Mutating a nanobody against a BrnT family toxin

The starting design was a nanobody of 121 residues, set against a BrnT family toxin from Actinomycetes. All structures and binding effects described here came from evaluating computer-generated interfaces, not from measurement. Residues are numbered sequentially along each chain, without an antibody numbering scheme.

Target sequence: MGYEWAPSLLDKLAGIEAYEVRQVLEEKRPRLPRPAVGGDGVQVLTVWGRTRAGRRLIVVLRPTDNDLDWLIVGAREMTADQAAEYDRWEADRG

Starting nanobody: QVQLQESGGGLVQPGGSLRLSCAASGRTENAFAASWFRQAPGKEREFVAVAFFNPVKKFYADSVQGRFTVSRDDAKNTVYLQMNSLKPEDTAVYYCAIYSRNDFNEAVEYWGQGTQVTVSA

Computed backbone of the complex, before any changes:
């Protein structure tokens, strides 16, 4: 599974480092991939997860025509409500 | 409003195969993606696979890559999870989800009840 960065996204990631995004996407911690619709109406895959330091991020991916790659188009911290929802999901261990 | 009916779970030996089905009914015309998750007793719920319908794009957990295939039969509004080369660690309740666009361009999630898969010698 490959990831490409959308043009200029790294310049727009206020307060989030590229390595934090990669920790969410590539390390073996629980992740919650959730299909969603972006603000522009485009279908996206959101990936909710924690960095190694425990920071709660939502990484936003777009499908590409290349079956091998996803395009990273955004990343942000979870809001308080999103963090509560994620914490409930993560705690639901059965 | 979408209703899901899951089926296809069961008991199988290691190395065997199963196909799970997730039949959707109701207002399915705005469905754009589906996913599979699983949960074993005492463990975290684990992502398995997701598929976008148009364009077709799929994403798999590392633990199932190359063994499991998610697919859709558009005519039947049914999503499948083909599970090959099954291992005891694949034992879990498998849950299907369908994602639909509402009138406000927001994704709404619908979840199935789960179907048990048991892989045991």
């Amino acid at each position: 599974m490959g990831y490409e960065w959308a043009p200029s996204l790294l310049d727009k990631l206020a307060g989030i480092e590229a390595y934090e995004v990669r920790q969410v996407l590539e390390e073996k911690r629980p992740r919650l991939p959730r299909p969603a619709v972006g603000g522009d109406g485009v279908q996206v895959l959101t990936v909710w997860g924690r960095t190694r330091a425990g920071r709660r991020l939502i990484v936003v991916l777009r499908p590409t025509d290349n079956d091998l790659d996803w395009l990273i188009v955004g990343a942000r911290e979870m809001t308080a409500d999103q963090a509560a929802e994620y914490d409930r999901w993560e705690a639901d261990r059965g | 409003q979408v209703q899901l009916q899951e089926s296809g779970g069961g008991l199988v030996q290691p190395g065997g195969s199963l196909r799970l089905s997730c039949a959707a009914s109701g207002r399915t015309e705005n469905a754009f993606a589906a996913s599979w998750f699983r949960q074993a007793p005492g463990k975290e719920r684990e992502f398995v696979a997701v598929a976008f319908f148009n364009p077709v794009k799929k994403f798999y957990a590392d633990s199932v890559q190359g063994r499991f295939t998610v697919s859709r039969d558009d005519a039947k509004n049914t999503v499948y999870l083909q599970m090959n080369s099954l291992k005891p660690e694949d034992t879990a309740v498998y849950y299907c989800a369908i994602y639909s666009r509402n009138d406000f361009n927001e994704a709404v999630e619908y979840w199935g009840q789960g179907t048990q898969v048991t892989v045991s010698a």

The nanobody lay across the target's strands. Its F32 in CDR1, V50 and F52 in CDR2, and Y99 in CDR3 gathered around target P35. Binder F52 and F59 both met target L45 and W70, while binder K57 hydrogen-bonded to the backbone of target N66, D67 and D69. Framework residues reached target W89 and R93 in a helix. This design was the first reference, meaning the best so far, on which each round's mutations were made.

Round 1 changed K to R at position 58 in CDR2, and the variant was predicted to perform on par with the reference, which stayed. The lysine had only grazed target M1 and W70, and the arginine did likewise while also brushing D67. Exchanging positive side chains at so loose a contact apparently mattered little.

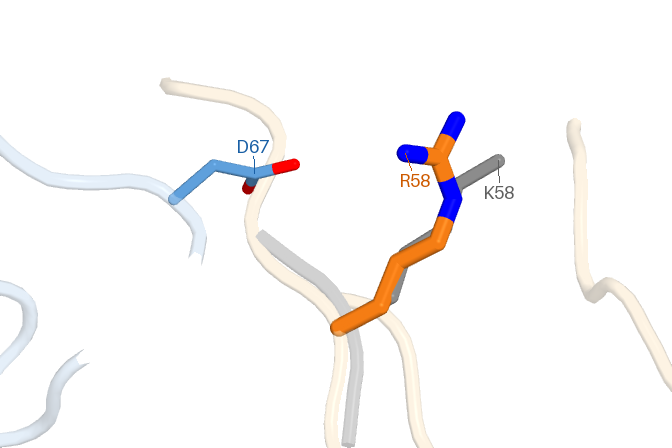
K to R at position 58 near target D67, with the old side chain in gray, the new one in orange and target residues in blue. In every panel, a dashed line is a polar contact in that particular model; a bond that most other predictions lack is treated as absent in the text.

Round 2 changed E to K at position 106 in CDR3, and predicted affinity stood level with the reference, so the mutation was not kept. The glutamate had skimmed target V37, and the lysine found no lasting partner. Such tolerance of a charge reversal suggested a side chain largely outside the interface.

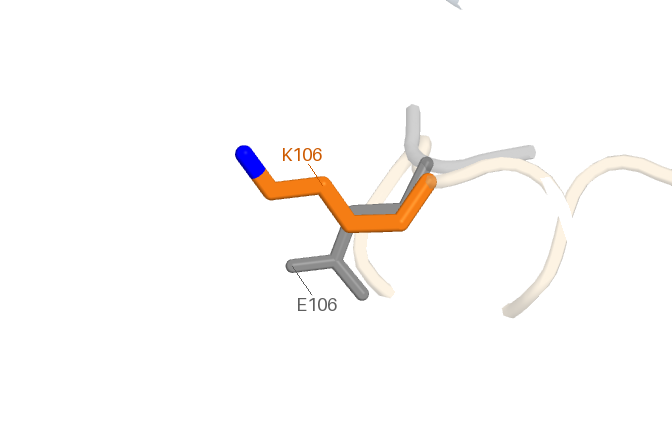
E to K at position 106, with no target residue close enough to be drawn.

Round 3 combined F to H at position 32 with R to F at position 101 in CDR3, and the model suggested a less avid binder. Binder H32 hydrogen-bonded to target Q43 but gave up the phenylalanine's contacts with P35, A36 and V37. Binder F101 lost the arginine's contact with target V37 and its hydrogen bond to the G41 backbone. Either loss could have been responsible.

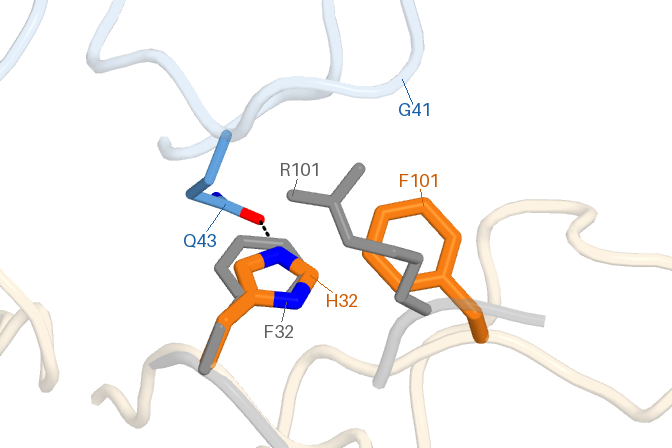
F to H at position 32 and R to F at position 101 near target G41 and Q43, with the old binder laid onto the new pose.

Round 4 paired F to L at position 32 with E to M at position 109 in CDR3, and the variant looked like a far worse binder in the prediction. It could not be placed reliably, so its contacts were unknown. Leucine offered less surface to target P35 through V37, and methionine could not keep the glutamate's salt bridge to target R34, but the two effects could not be separated.

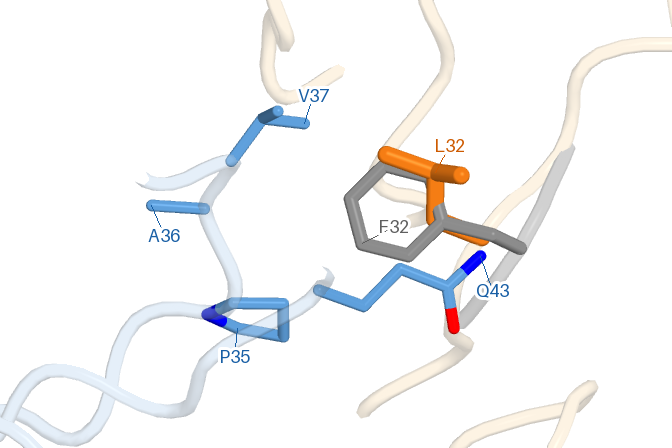
F to L at position 32 near target P35, A36, V37 and Q43, with the variant laid onto the earlier design's pose.

Round 5 changed F to A at position 32 and F to E at position 52, and the nanobody was predicted to bind far more loosely. No dependable arrangement emerged. Both rings beside target P35 were gone, and a charge on the largely nonpolar surface of target V44, L45 and W70 would plausibly have been costly.

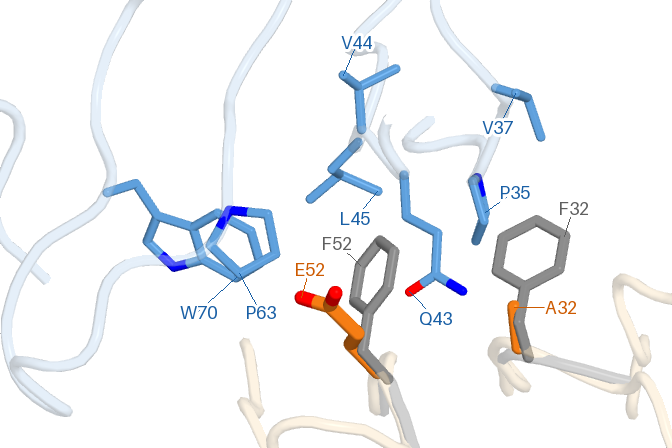
F to E at position 52 and F to A at position 32 near target P35, Q43, L45 and W70, with the variant laid onto the earlier design's pose.

Round 6 tried Y to M at position 99 with N to Y at position 105, both in CDR3, and modelled binding dropped. Binder M99 still rested on target P35, and Y105 grazed target V37 as the asparagine had. Elsewhere, binder R101 lost its hydrogen bond to target G41 and E109 its salt bridge, although new contacts also formed. The mutated residues' own contacts did not explain the decline.

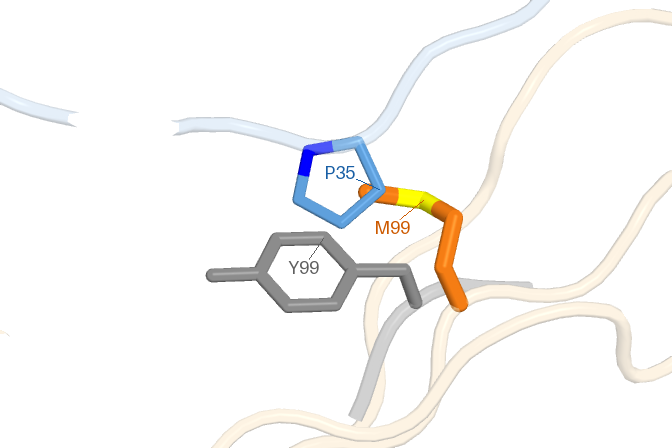
Y to M at position 99 beside target P35.

Round 7 combined V to W at position 50 with F to Y at position 52, and the variant was predicted to perform far worse than the reference. Its position on the target was uncertain. Both original residues had nestled against target P35 and L45, so a much larger ring and an added hydroxyl may have overcrowded that spot.

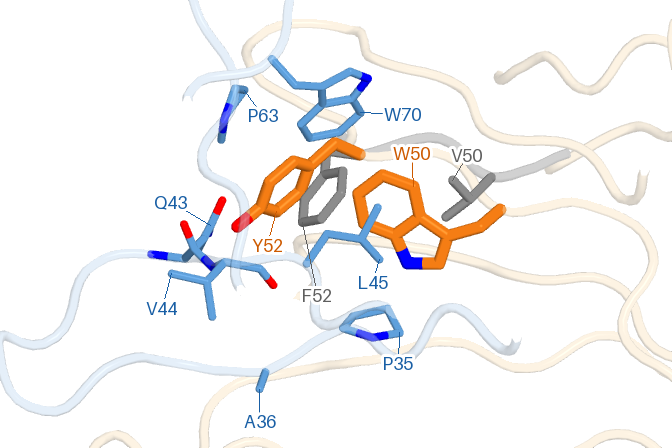
F to Y at position 52 and V to W at position 50 near target P35, V44, L45 and W70.

Round 8 changed R to N at position 101 and F to S at position 104, both in CDR3, and predicted affinity stood above that of the reference. Binder N101 kept the contact with target V37 and the hydrogen bond to the G41 backbone, so arginine's length and charge seemed unnecessary. Neither residue at 104 touched the target consistently. Meanwhile, binder P55 reached target P63 and K58 gained a backbone hydrogen bond to target W70, hinting that CDR2 sat more snugly. Neither mutation could be credited alone, and both entered the new reference.

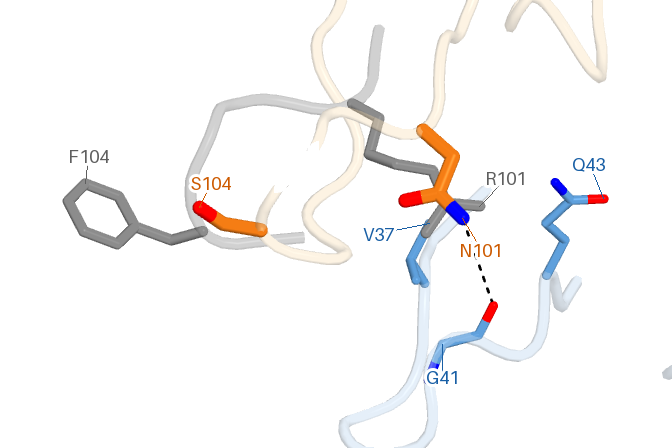
R to N at position 101 and F to S at position 104, with target V37, G41 and Q43.

Round 9 paired K to R at position 58 with A to V at position 107 in CDR3, and the model suggested a more avid binder. Position 58 kept its backbone hydrogen bond to target W70, and position 107 still met target A36. Valine may have filled that nonpolar contact more fully, but the contacts did not establish a cause, and round 1 had tested the arginine only in an earlier background. Both mutations were carried forward.

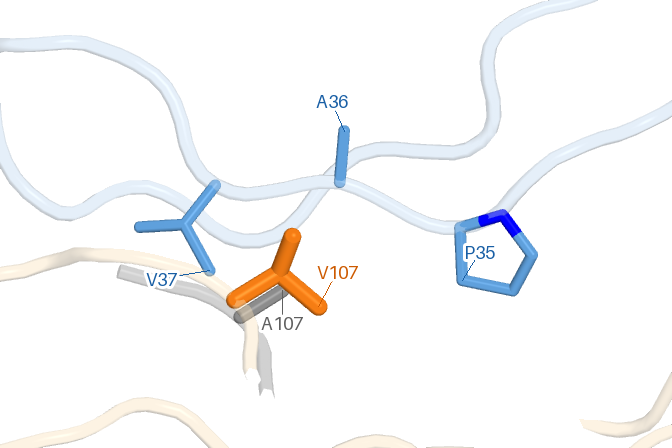
A to V at position 107 near target P35, A36 and V37.

Round 10 changed P to K at position 55 in CDR2 and V to F at position 107, and the variant looked like a worse binder in the prediction. The lysine added target D67 to the proline's contact with P63, and the phenylalanine reached target P35 as well as A36. However, binder F32 left target P35 and binder F52 left target P63. The new residues may have gained their contacts at the expense of established ones.

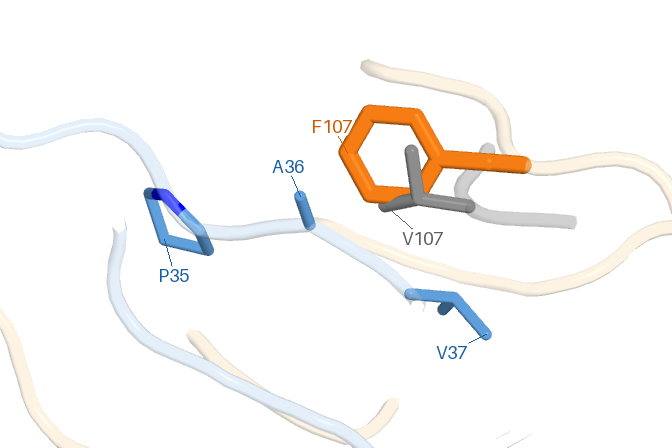
V to F at position 107 near target P35, A36 and V37.

Round 11 combined F to N at position 59 with V back to A at position 107, and the nanobody was predicted to bind far more loosely. In the reference, binder F59 covered target M1, P33, L45, V47, L61 and W70, whereas asparagine reached only M1 and W70. Binder A107 still touched target A36. Uncovering that hydrophobic patch was the likelier cause, though it was not tested alone.

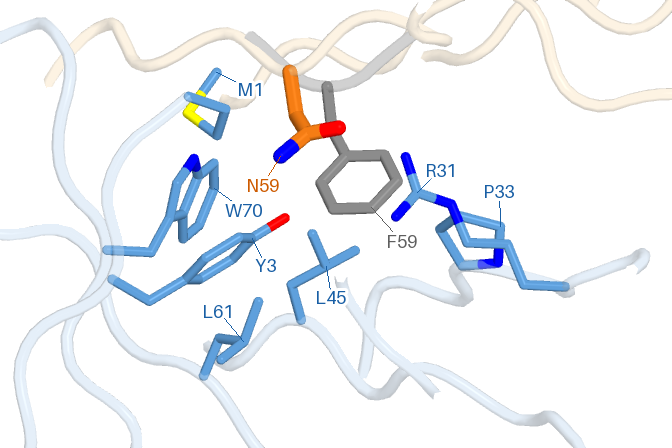
F to N at position 59 near target M1, P33, L45, L61 and W70.

Round 12 tried V to W at position 50 with K to Y at position 57, and modelled binding dropped sharply. No trustworthy placement was found, as in the earlier round with this tryptophan. That recurrence suggested too little room beside target P35 and L45, although tyrosine might also have disrupted the lysine's hydrogen bonds to the backbone of target N66 and L68.

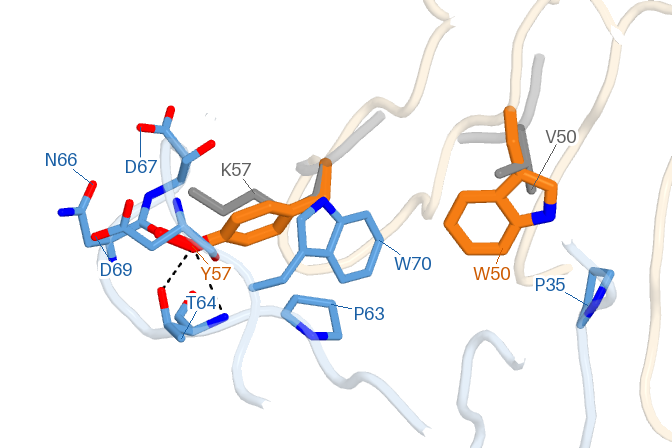
K to Y at position 57 and V to W at position 50 near target P35, P63, N66 and W70.

Round 13 changed F to W at position 32 and F to E at position 59, and the variant was predicted to perform far worse than the reference. Binder W32 kept target P35 and Q43 but traded V37 for A36. Binder E59 formed hydrogen bonds to target Y3 and W70 and a salt bridge to R31, while abandoning M1, P33, L45, V47 and L61. The polar bonds probably could not repay the lost hydrophobic burial, though the tryptophan may have contributed.

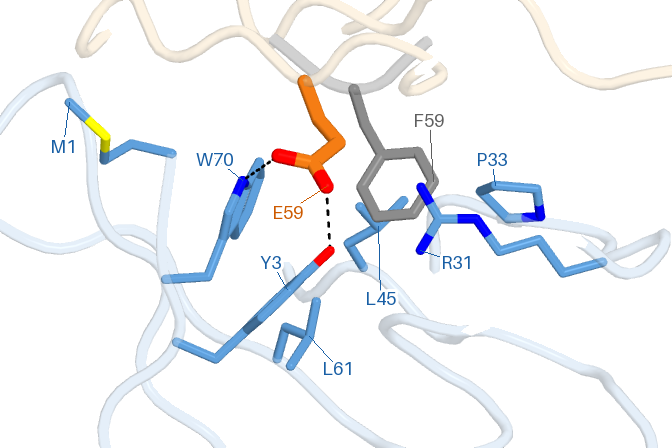
F to E at position 59 near target Y3, R31, L45 and W70.

Round 14 paired R to L at position 58 with F to K at position 59, and predicted affinity stood below that of the reference. Binder L58 lost the backbone hydrogen bond to target W70, K59 retained only target M1 and W70, and the nanobody shifted. Neutral, negative and positive polar replacements at 59 had now all accompanied declines, pointing to a need for nonpolar bulk.

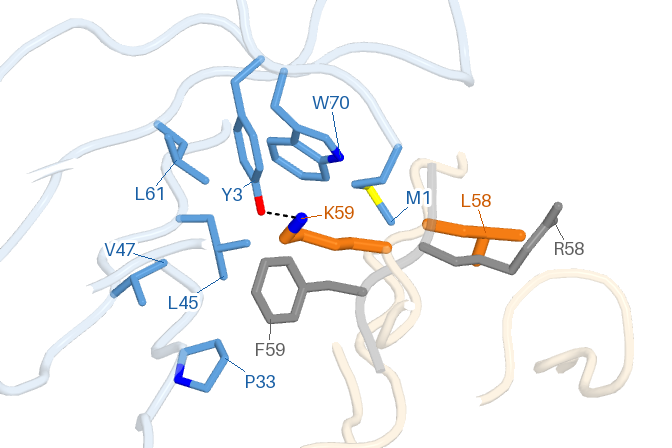
F to K at position 59 and R to L at position 58 near target M1, P33, L45 and W70.

Round 15 combined F to Y at position 52 with E to I at position 106, and the model suggested a far less avid binder. The tyrosine hydrogen-bonded to the backbone of target V44 but lost Q43 and P63, and neighbouring binder V50 came off target P35. The isoleucine made no persistent contact. Since position 106 had earlier tolerated lysine, suspicion fell mainly on the hydroxyl disturbing a close fit.

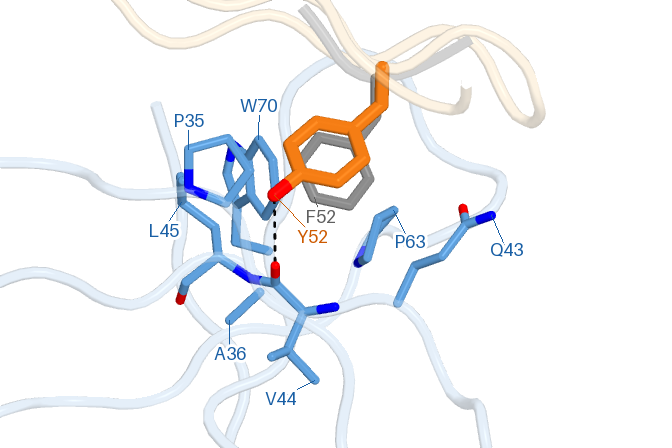
F to Y at position 52 near target P35, Q43, V44, L45, P63 and W70.

Round 16 changed K to W at position 57 and Y to L at position 99, and the variant looked like a worse binder in the prediction. The tryptophan lay against target Q43, V44, R62, P63 and W70, without the lysine's hydrogen bonds to the N66 and L68 backbone. Binder L99 still met target P35, but the nanobody moved. Losing the grip on the loop was a plausible, unisolated cause.

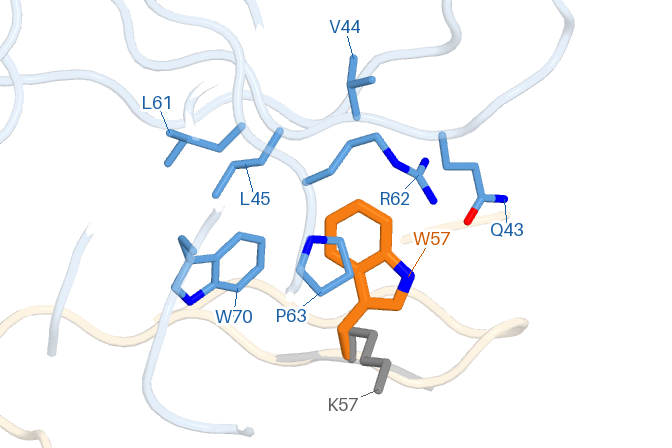
K to W at position 57 near target Q43, V44, R62, P63 and W70, with the old binder laid onto the new pose.

Round 17 changed only K to E at position 57, and the nanobody was predicted to bind more loosely. The glutamate still touched target P63 and W70, but the hydrogen bonds to the loop disappeared and the nanobody shifted. A carboxylate cannot donate hydrogen bonds to backbone carbonyls, and nearby target D65, D67 and D69 may have repelled it.

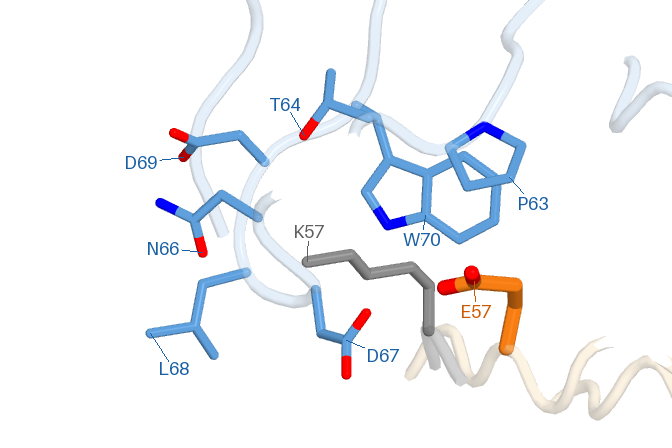
K to E at position 57 near target P63, N66, D67, L68, D69 and W70.

Round 18 tried K to N at position 57 alone, and modelled binding rose, making this the new reference. The asparagine kept the hydrogen bonds to the backbone of target N66 and L68, and added others to the T64 and D69 backbone and to W70. Binder R58 also gained a salt bridge to target D67. A compact amide, able to both donate and accept hydrogen bonds, seemed to suit this loop better than a long amine, an acid or a bulky ring.

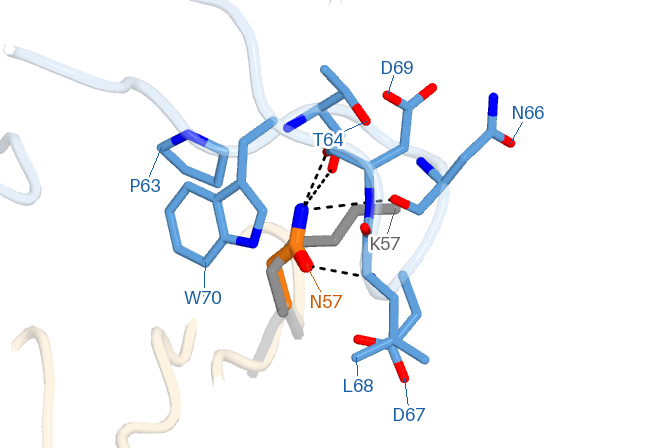
K to N at position 57 near target T64, N66, D67, L68, D69 and W70.

That variant was the best overall, predicted to bind far better than the start and with a confidently modelled interface. It carried K to N at position 57, K to R at 58, R to N at 101, F to S at 104 and A to V at 107.

Final nanobody: QVQLQESGGGLVQPGGSLRLSCAASGRTENAFAASWFRQAPGKEREFVAVAFFNPVNRFYADSVQGRFTVSRDDAKNTVYLQMNSLKPEDTAVYYCAIYSNNDSNEVVEYWGQGTQVTVSA

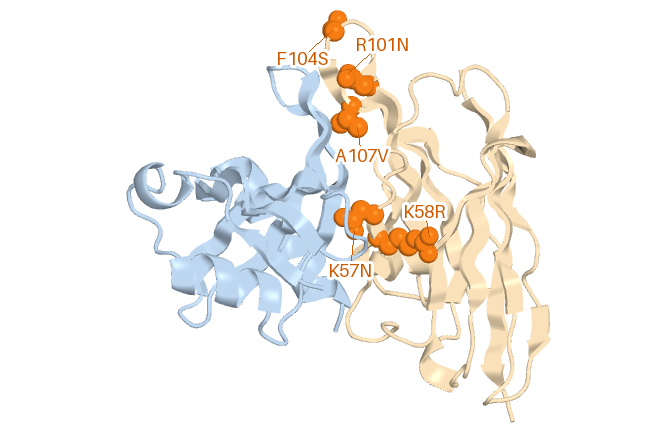
The whole final complex, with the target in pale blue, the binder in pale orange and the side chains that differ from the start as orange spheres.

The predictions favored a binder that covered the target's strands with well-fitted nonpolar side chains. That meant phenylalanine at binder 32 over target P35 and V37, at 52 against L45 and W70, and at 59 on the patch around P33, L45 and L61, supported by valine at 50 and tyrosine at 99. These preferences were inferred from paired mutations. The clearest individual preference was asparagine at binder 57, bonding to the target backbone from T64 to D69, with R58 alongside it meeting target D67. In CDR3, the favored combination was N101, S104 and V107, while position 106 seemed to matter little. The predictions argued against polar residues at 59, a hydroxyl or charge at 52, tryptophan at 50, and an acid or large ring at 57. New polar contacts did not rescue variants that gave up the hydrophobic fit.